A binder for this site has a mixed chemical problem to solve: exposed hydrophobic side chains sit beside loops rich in acidic residues, so it must cover a greasy patch while accommodating the charges next door. The target is the ferredoxin subunit of a bacterial non-heme iron oxygenase, and the binder is a nanobody. All structures and binding outcomes here are computed predictions, and none has been measured.

Target sequence: MARFVKVADVGEVPPGTVKLVFVEGFPVALYNVEGQVYATDDTCTHDEASMSEGKLTGPVIKCYLHGAEYDVRTGKVLRMPAVAPLNTHAVKVEGKEIWVSLDGQGQGGGSL

Starting nanobody: EVQLVESGGGLVQAGGSLRLSCVASGIKELSPFMAWYRQPPGNERDWVATIYHKVLAYADSVKGRFTVSRDNAKNTLYLQMNSLEPEDTATYYCWDYKYEIWGQGTLVTVSS

The two are predicted to dock like this:
């Protein structure tokens, strides 16, 4: 079973915004796309830039450094120079709380 | 070959302070995201602190007492631990996200 960690309240991530959170020490970006919250690794797969510093337009996050674009719902690359997709993470919203699971990968001792 | 070597652990009485060091070798500069974890005797490895670009993040149990920092000229990551409690007794490990490597650990024992 997946281990979920509380990372934020829903009010901390207004619609159309992205927020950096840490899940067991790992940086994760939370995206609010019209009331639905998605999560990916915060680190751009091209250049290690923080995705939470980028621009969110609908479901598309644009990396601020070289303009790579990804679909936050799937992690898929939408625009070069990125090649590898962002890892996505399970999100659940219970009441006013946002919870994220890294599928057991959050401790830094295993493969990522 | 990239290696991390922790030092600065030892025996300290509750209320005391220690500064841990993690020296990185085999690289020209520290990675922008590194972390400290700790493993209490007989327990799983727990997150302590992360430095991620300009952001510092801490586990709730150490917030206000521990400070992570770096000295890029010395390729060294630090963990300043103040107001130590017996529950802080653990082997402390440095982690580098980019290279996915751990140091060997340094033992901190806090006596009551």
């Amino acid at each position: 079973m997946a281990r979920f960690v509380k990372v934020a309240d829903v009010g901390e991530v207004p619609p159309g915004t992205v927020k950096l959170v840490f899940v067991e020490g790992f940086p994760v970006a939370l995206y609010n796309v019209e009331g639905q919250v998605y999560a990916t690794d915060d680190t751009c797969t091209h250049d290690e830039a923080s995705m939470s510093e980028g621009k969110l337009t609908g479901p598309v996050i644009k990396c601020y450094l070289h303009g790579a674009e990804y679909d936050v719902r799937t992690g898929k690359v939408l625009r070069m120079p990125a090649v590898a997709p962002l890892n996505t993470h399970a999100v659940k919203v219970e009441g006013k709380e946002i919870w994220v699971s890294l599928d057991g990968q959050g401790q830094g001792g295993g493969s990522l | 070959e990239v290696q991390l070597v922790e030092s600065g652990g030892g025996l300290v009485q509750a209320g005391g302070s220690l500064r841990l060091s993690c020296v990185a070798s085999g690289i020209k500069e520290l990675s922008p995201f590194m972390a400290w974890y700790r493993q209490p005797p007989g327990n799983e490895r727990d997150w302590v602190a992360t430095i991620y670009h300009k952001v510092l993040a801490y586990a709730d149990s150490v917030k206000g007492r521990f400070t992570v920092s770096r000295d890029n000229a010395k390729n060294t990551l630090y963990l300043q631990m103040n107001s130590l409690e017996p529950e802080d007794t653990a082997t402390y490990y440095c982690w580098d996200y980019k290279y996915e490597i751990w140091g060997q650990g340094t033992l901190v024992t806090v006596s009551s």

Residues are numbered sequentially along each chain, without an antibody numbering scheme. The target presents L20, F22, F26 and P27 on strands, and E24, G25, D42, T43, E48, A49 and S50 on loops. The starting binder meets them mostly through CDR2, with help from the framework and CDR3. Each design makes one or two swaps in the parent sequence, meaning the best sequence so far, and is compared with it.

Incorporating E100N, in CDR3, is predicted to boost affinity. Neither side chain holds a steady contact with the target. Elsewhere, the binder's Y37 loses its hydrogen bond to the backbone of target E24, and its V55 leaves target L20. The contacts do not explain the gain, although shedding a negative charge may help against an acidic surface. E100N enters the parent sequence.

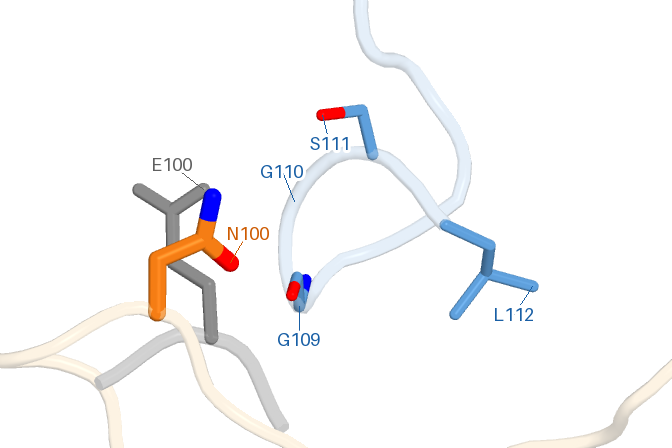
E100N near target residues G109 to L112, with the old side chain in gray, the new one in orange and the target's residues in blue. Dashes in these pictures mark polar contacts in a single prediction; the text goes by what most predictions agree on, which may be fewer bonds.

All told, the Y52E variant is predicted to bind the target far more weakly. In CDR2, the tyrosine lies against target L20, F22, P27, D42 and S50 and hydrogen-bonds to D42 and T43. Glutamate touches only P27 and D42, loses those bonds and puts a negative charge beside D42. Lost burial and repulsion probably outweigh the contacts gained elsewhere, including a salt bridge from binder K98 to target E48. The parent keeps Y52.

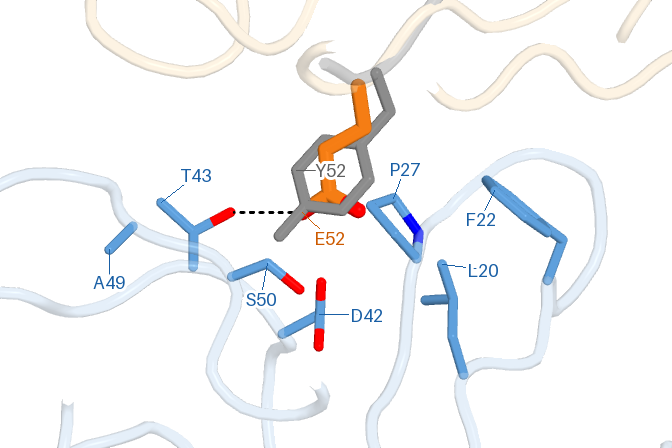
Y52E with target L20, F22, P27, D42, T43 and S50.

The predicted binding verdict for Y97H with K98R, both in CDR3, is an improvement. Tyrosine 97 rests against target F26 and T43, whereas histidine only grazes T43 and E48. Lysine 98 already touches target E48, and arginine adds a salt bridge to it. A broad guanidinium group pairs well with a carboxylate, which makes this a plausible source of the gain, but the two swaps are not separated. Both join the parent sequence.

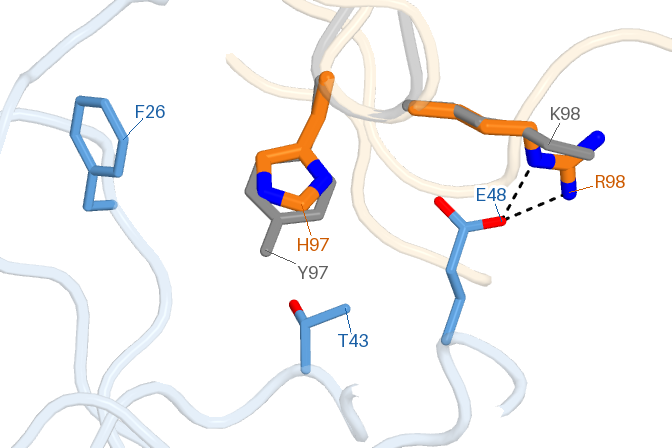
Y97H and K98R with target F26, T43 and E48.

Here H53F, in CDR2, lowers predicted binding. Histidine hydrogen-bonds to the backbone of target E48. Phenylalanine cannot, and instead leans on E48 and A49, while binder V55 regains target L20. The added packing apparently does not replace what histidine offers, so H53 stays.

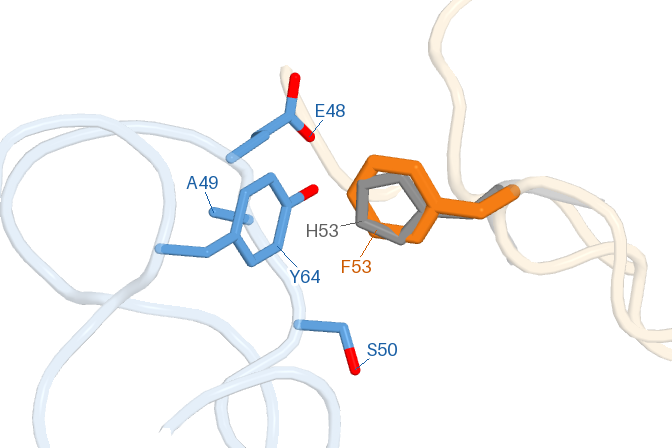
H53F with target E48, A49, S50 and Y64.

Given H53Q, the model expects greatly diminished binding. Glutamine retains the hydrogen bond to the backbone of target E48, though binder Y52 loses touch with target S50. The contacts do not account for so large a drop. Taken with the phenylalanine result, it suggests that neither a ring nor a hydrogen bond is enough alone, and histidine may suit this spot by supplying both. The parent is unchanged.

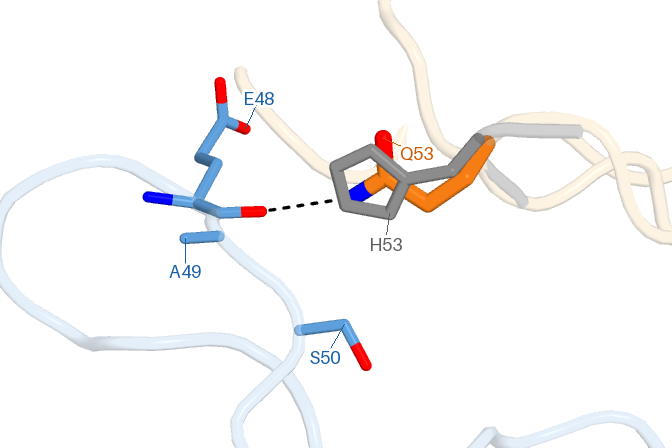
H53Q with target E48, A49 and S50.

The short version for A57W, in CDR2: likely no change in binding. Alanine and tryptophan both contact target F22, and the much larger ring finds no new partner. There seems to be room for bulk here, but little reward for it. A57 remains.

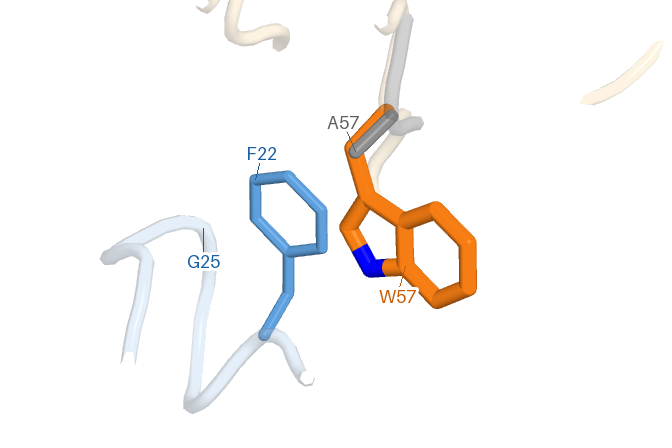
A57W with target F22 and G25.

Incorporating P32Q, in CDR1, is not expected to alter affinity appreciably. Proline sits against target E48. Glutamine does too, and adds a hydrogen bond to it through the binder's backbone. That bond may only offset the cost of giving up water or proline's rigidity. The parent retains P32.

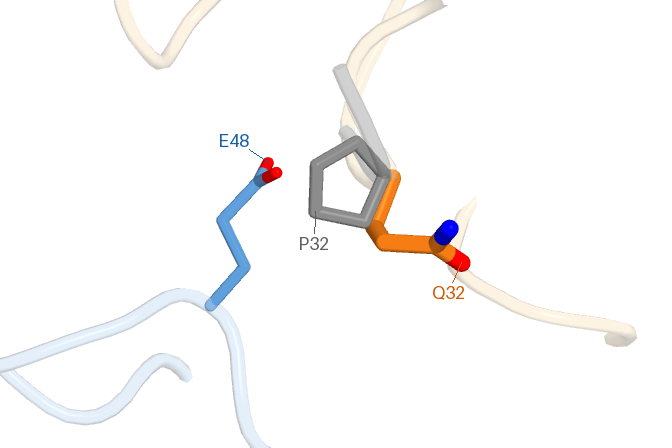
P32Q with target E48.

All told, the variant combining F33L in CDR1 with Y52L is modelled to bind more weakly. Phenylalanine 33 covers target F26 and P27, while leucine reaches only P27. Leucine 52 preserves the hydrophobic contacts with target L20, F22 and P27 but gives up D42, T43 and S50, hydrogen bonds included. Binder T50 and V55 pick up some packing, apparently too little to compensate. Either swap could be responsible, and neither is kept.

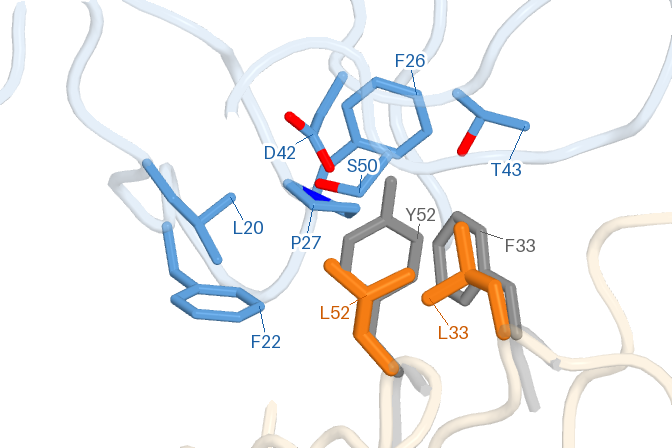
F33L and Y52L with target L20, F22, F26, P27, D42, T43 and S50.

For F33Y with A57S, the computed binding verdict is much worse. Tyrosine 33 keeps target F26 and hydrogen-bonds to E48 but leaves P27. Serine 57 abandons target F22 and merely brushes G25. The pose shifts: binder A35 and Y37 gain contacts, while P32 loses target E48, T50 loses its bond to the G25 backbone, and Y52 loses L20. Adding hydroxyls at two hydrophobic contacts may favor a poorer fit, though their separate effects are unknown. The parent stands.

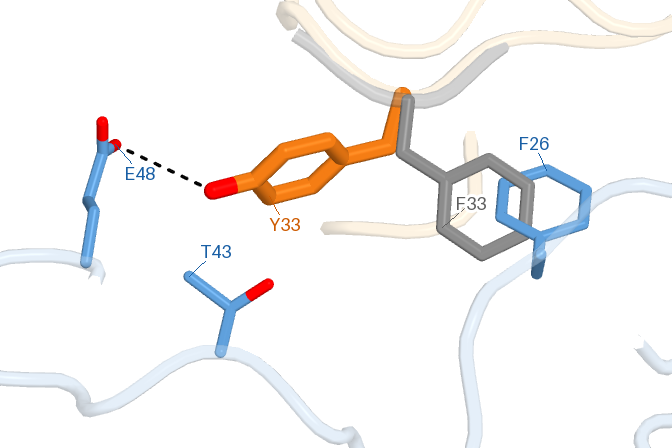
F33Y with target F26, T43 and E48, with the old binder laid onto the new pose.

Here T50R, in CDR2, sharply lowers predicted binding. Threonine hydrogen-bonds to the backbone of target G25, and arginine trades that bond for contact with F22. Binder W47 also comes away from target E24 and G25, and Y52 loses its bond to the D42 backbone. The long side chain probably crowds a close fit, so even on an acidic target a positive charge needs the right location. T50 stays.

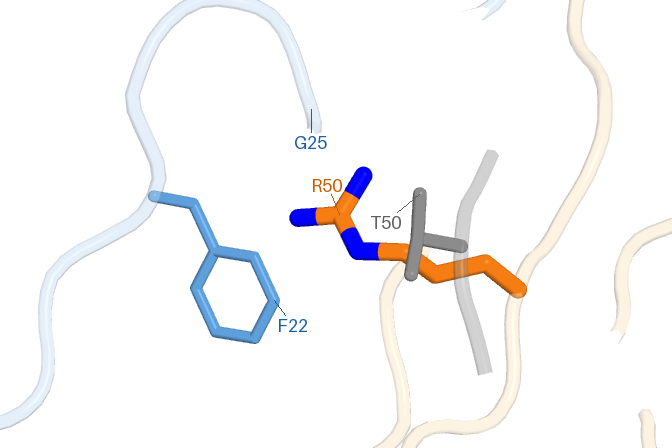
T50R with target F22 and G25.

Given Y52H, the model expects binding that is essentially unaltered. Histidine still lies against target L20, F22 and P27 and hydrogen-bonds to D42, although the links to T43, S50 and the D42 backbone go. Binder V55 picks up target L20. A polar ring that covers the hydrophobic patch and bonds to D42 appears sufficient, a combination that glutamate and leucine lack. With no clear gain, the parent keeps tyrosine.

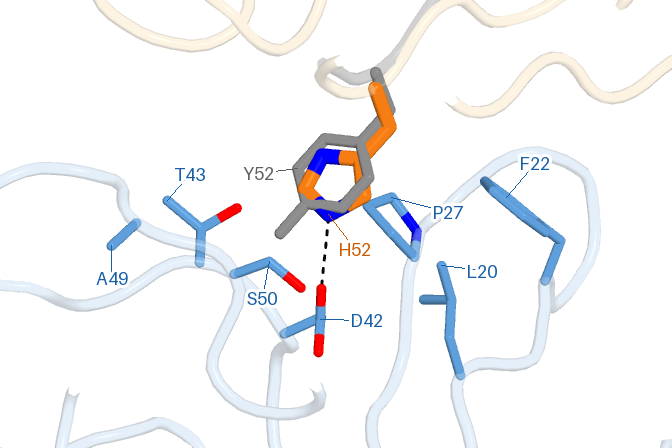
Y52H with target L20, F22, P27, D42, T43 and S50.

The short version for S31A, in CDR1, together with A57V: likely better binding. Serine 31 has no lasting target contact, and alanine just grazes target E48. Valine 57 keeps the contact with target F22, and binder T50 now nestles against G25 as well as bonding to it. A compact branched side chain may fit F22 more snugly than alanine or tryptophan, but neither swap can be credited alone. Both enter the parent sequence.

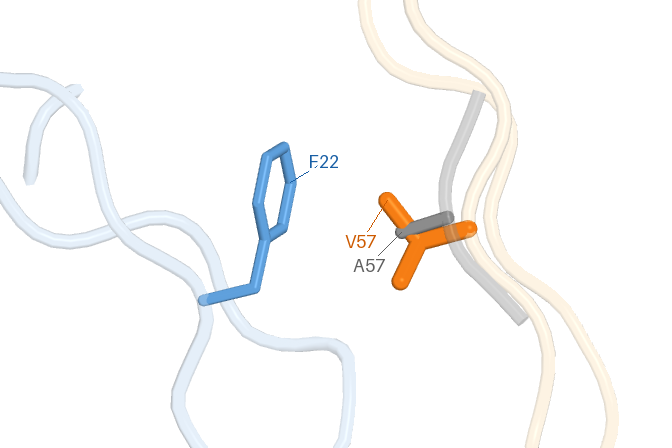
A57V with target F22.

Incorporating F33L by itself is predicted to leave affinity about where it is. Leucine again loses target F26 and keeps P27, so the F26 contact seems dispensable. This points to Y52L as the likelier cause of the earlier pair's decline, although the parent has changed since then. F33 is retained.

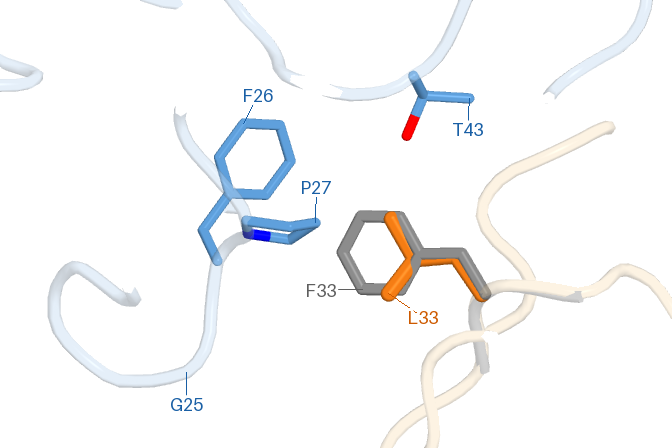
F33L with target G25, F26, P27 and T43.

All told, the T50S and R98K variant is expected to bind more weakly. Serine 50 maintains both the packing and the backbone hydrogen bond at target G25. Lysine 98 still touches target E48 but loses the salt bridge, while binder H97 gains a hydrogen bond to E48. This fits the idea that arginine matters, though the loss of threonine's methyl group may also count. The parent is unchanged.

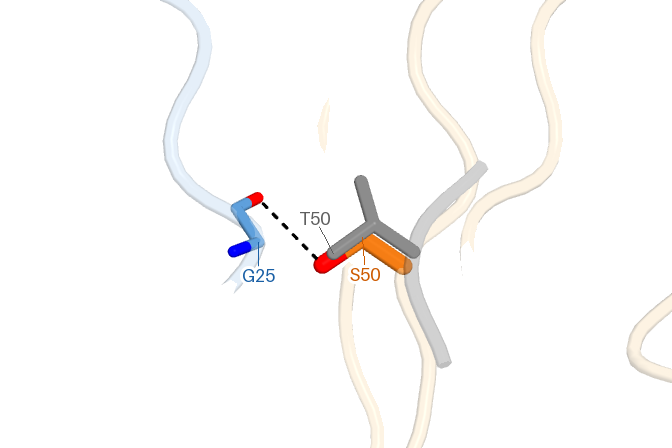
T50S with target G25.

The modelled verdict for F33V with R98I is greatly worsened binding. Valine 33 keeps target P27 and loses F26, as leucine does. Isoleucine 98 touches target E48 but cannot pair with its charge. Binder Y37 gains a bond to the backbone of target E24, and binder W95 reaches target F26, without rescuing the design. The missing salt bridge is a likely contributor, and valine may also be too small. Neither swap is kept.

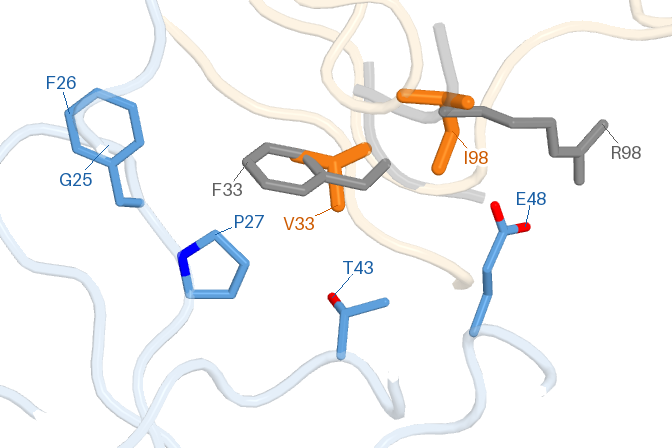
F33V and R98I with target G25, F26, P27, T43 and E48.

Here F33N with T50V lowers predicted binding steeply. Asparagine 33 only skims target P27 and T43, giving up the hydrophobic cover over F26 and P27. Valine 50 resembles threonine in shape and still touches target G25, but has no hydroxyl to bond with its backbone. Either loss could drive the result, and the parent stands.

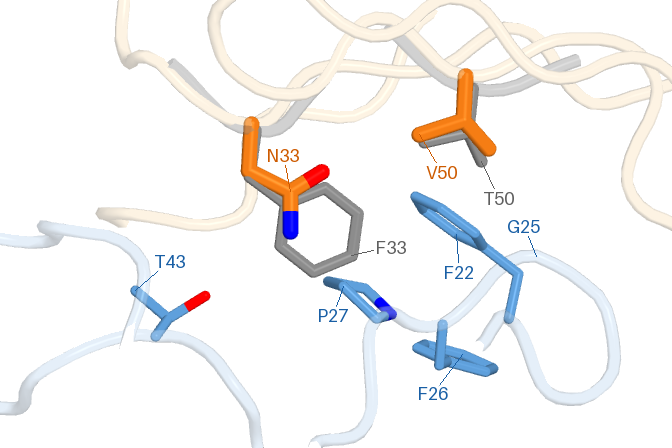
F33N and T50V with target F22, G25, F26, P27 and T43.

Given P32R with Y52T, the model expects severely diminished binding. In the parent, P32 meets target E48 and Y52 spans the hydrophobic patch and the D42 loop. The variant cannot be placed reliably on the target, so its contacts cannot be read. Removing the ring at 52 is a reasonable suspect, but arginine at 32 may contribute. Both swaps are dropped.

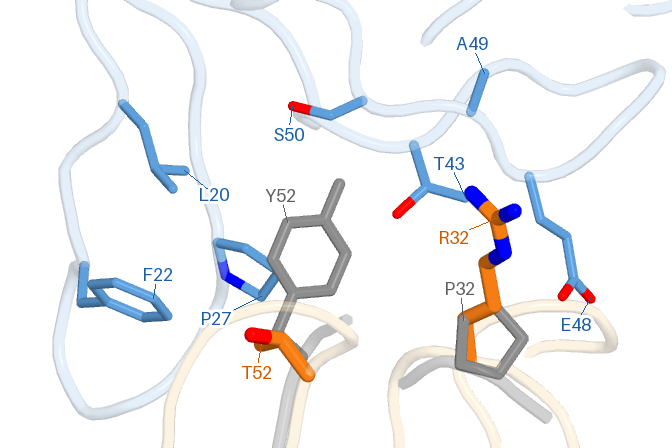
P32R and Y52T with target L20, F22, P27, T43, E48, A49 and S50.

The best design overall carries S31A, A57V, Y97H, K98R and E100N. It is predicted to bind far better than the starting nanobody, with a confidently modelled interface.

Its sequence: EVQLVESGGGLVQAGGSLRLSCVASGIKELAPFMAWYRQPPGNERDWVATIYHKVLVYADSVKGRFTVSRDNAKNTLYLQMNSLEPEDTATYYCWDHRYNIWGQGTLVTVSS

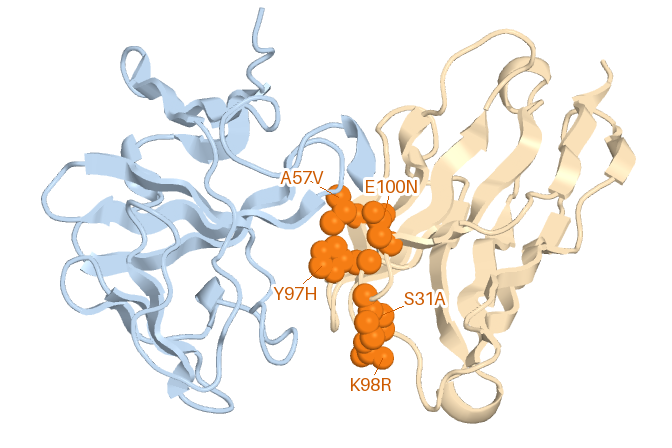
The whole final complex, with the target in pale blue, the binder in pale orange and the side chains that differ from the start as orange spheres.

The predictions favor a binder that covers this target's hydrophobic strands and places specific polar partners at their edge. Binder position 52 bridges the two, and does best with tyrosine or histidine lying over target L20, F22 and P27 and bonding to D42. Position 53 favors histidine at the backbone of target E48, and position 50 a small hydroxyl-bearing residue, preferably threonine, at the backbone of G25, which binder W47 also touches. Phenylalanine or leucine at 33 covers target P27, and valines at 55 and 57 meet F22. From paired swaps, arginine at 98 looks the best partner for target E48, while away from the contacts asparagine at 100 is favored over glutamate.

The predictions argue against an acid beside target D42, a long side chain at binder position 50, and phenylalanine or glutamine at 53. Less certainly, since these swaps come in pairs, they discourage small or polar residues at 33, serine at 57 and loss of the charge at 98. Extra bulk at 57 or an extra hydrogen bond at 32 brings no predicted benefit by itself.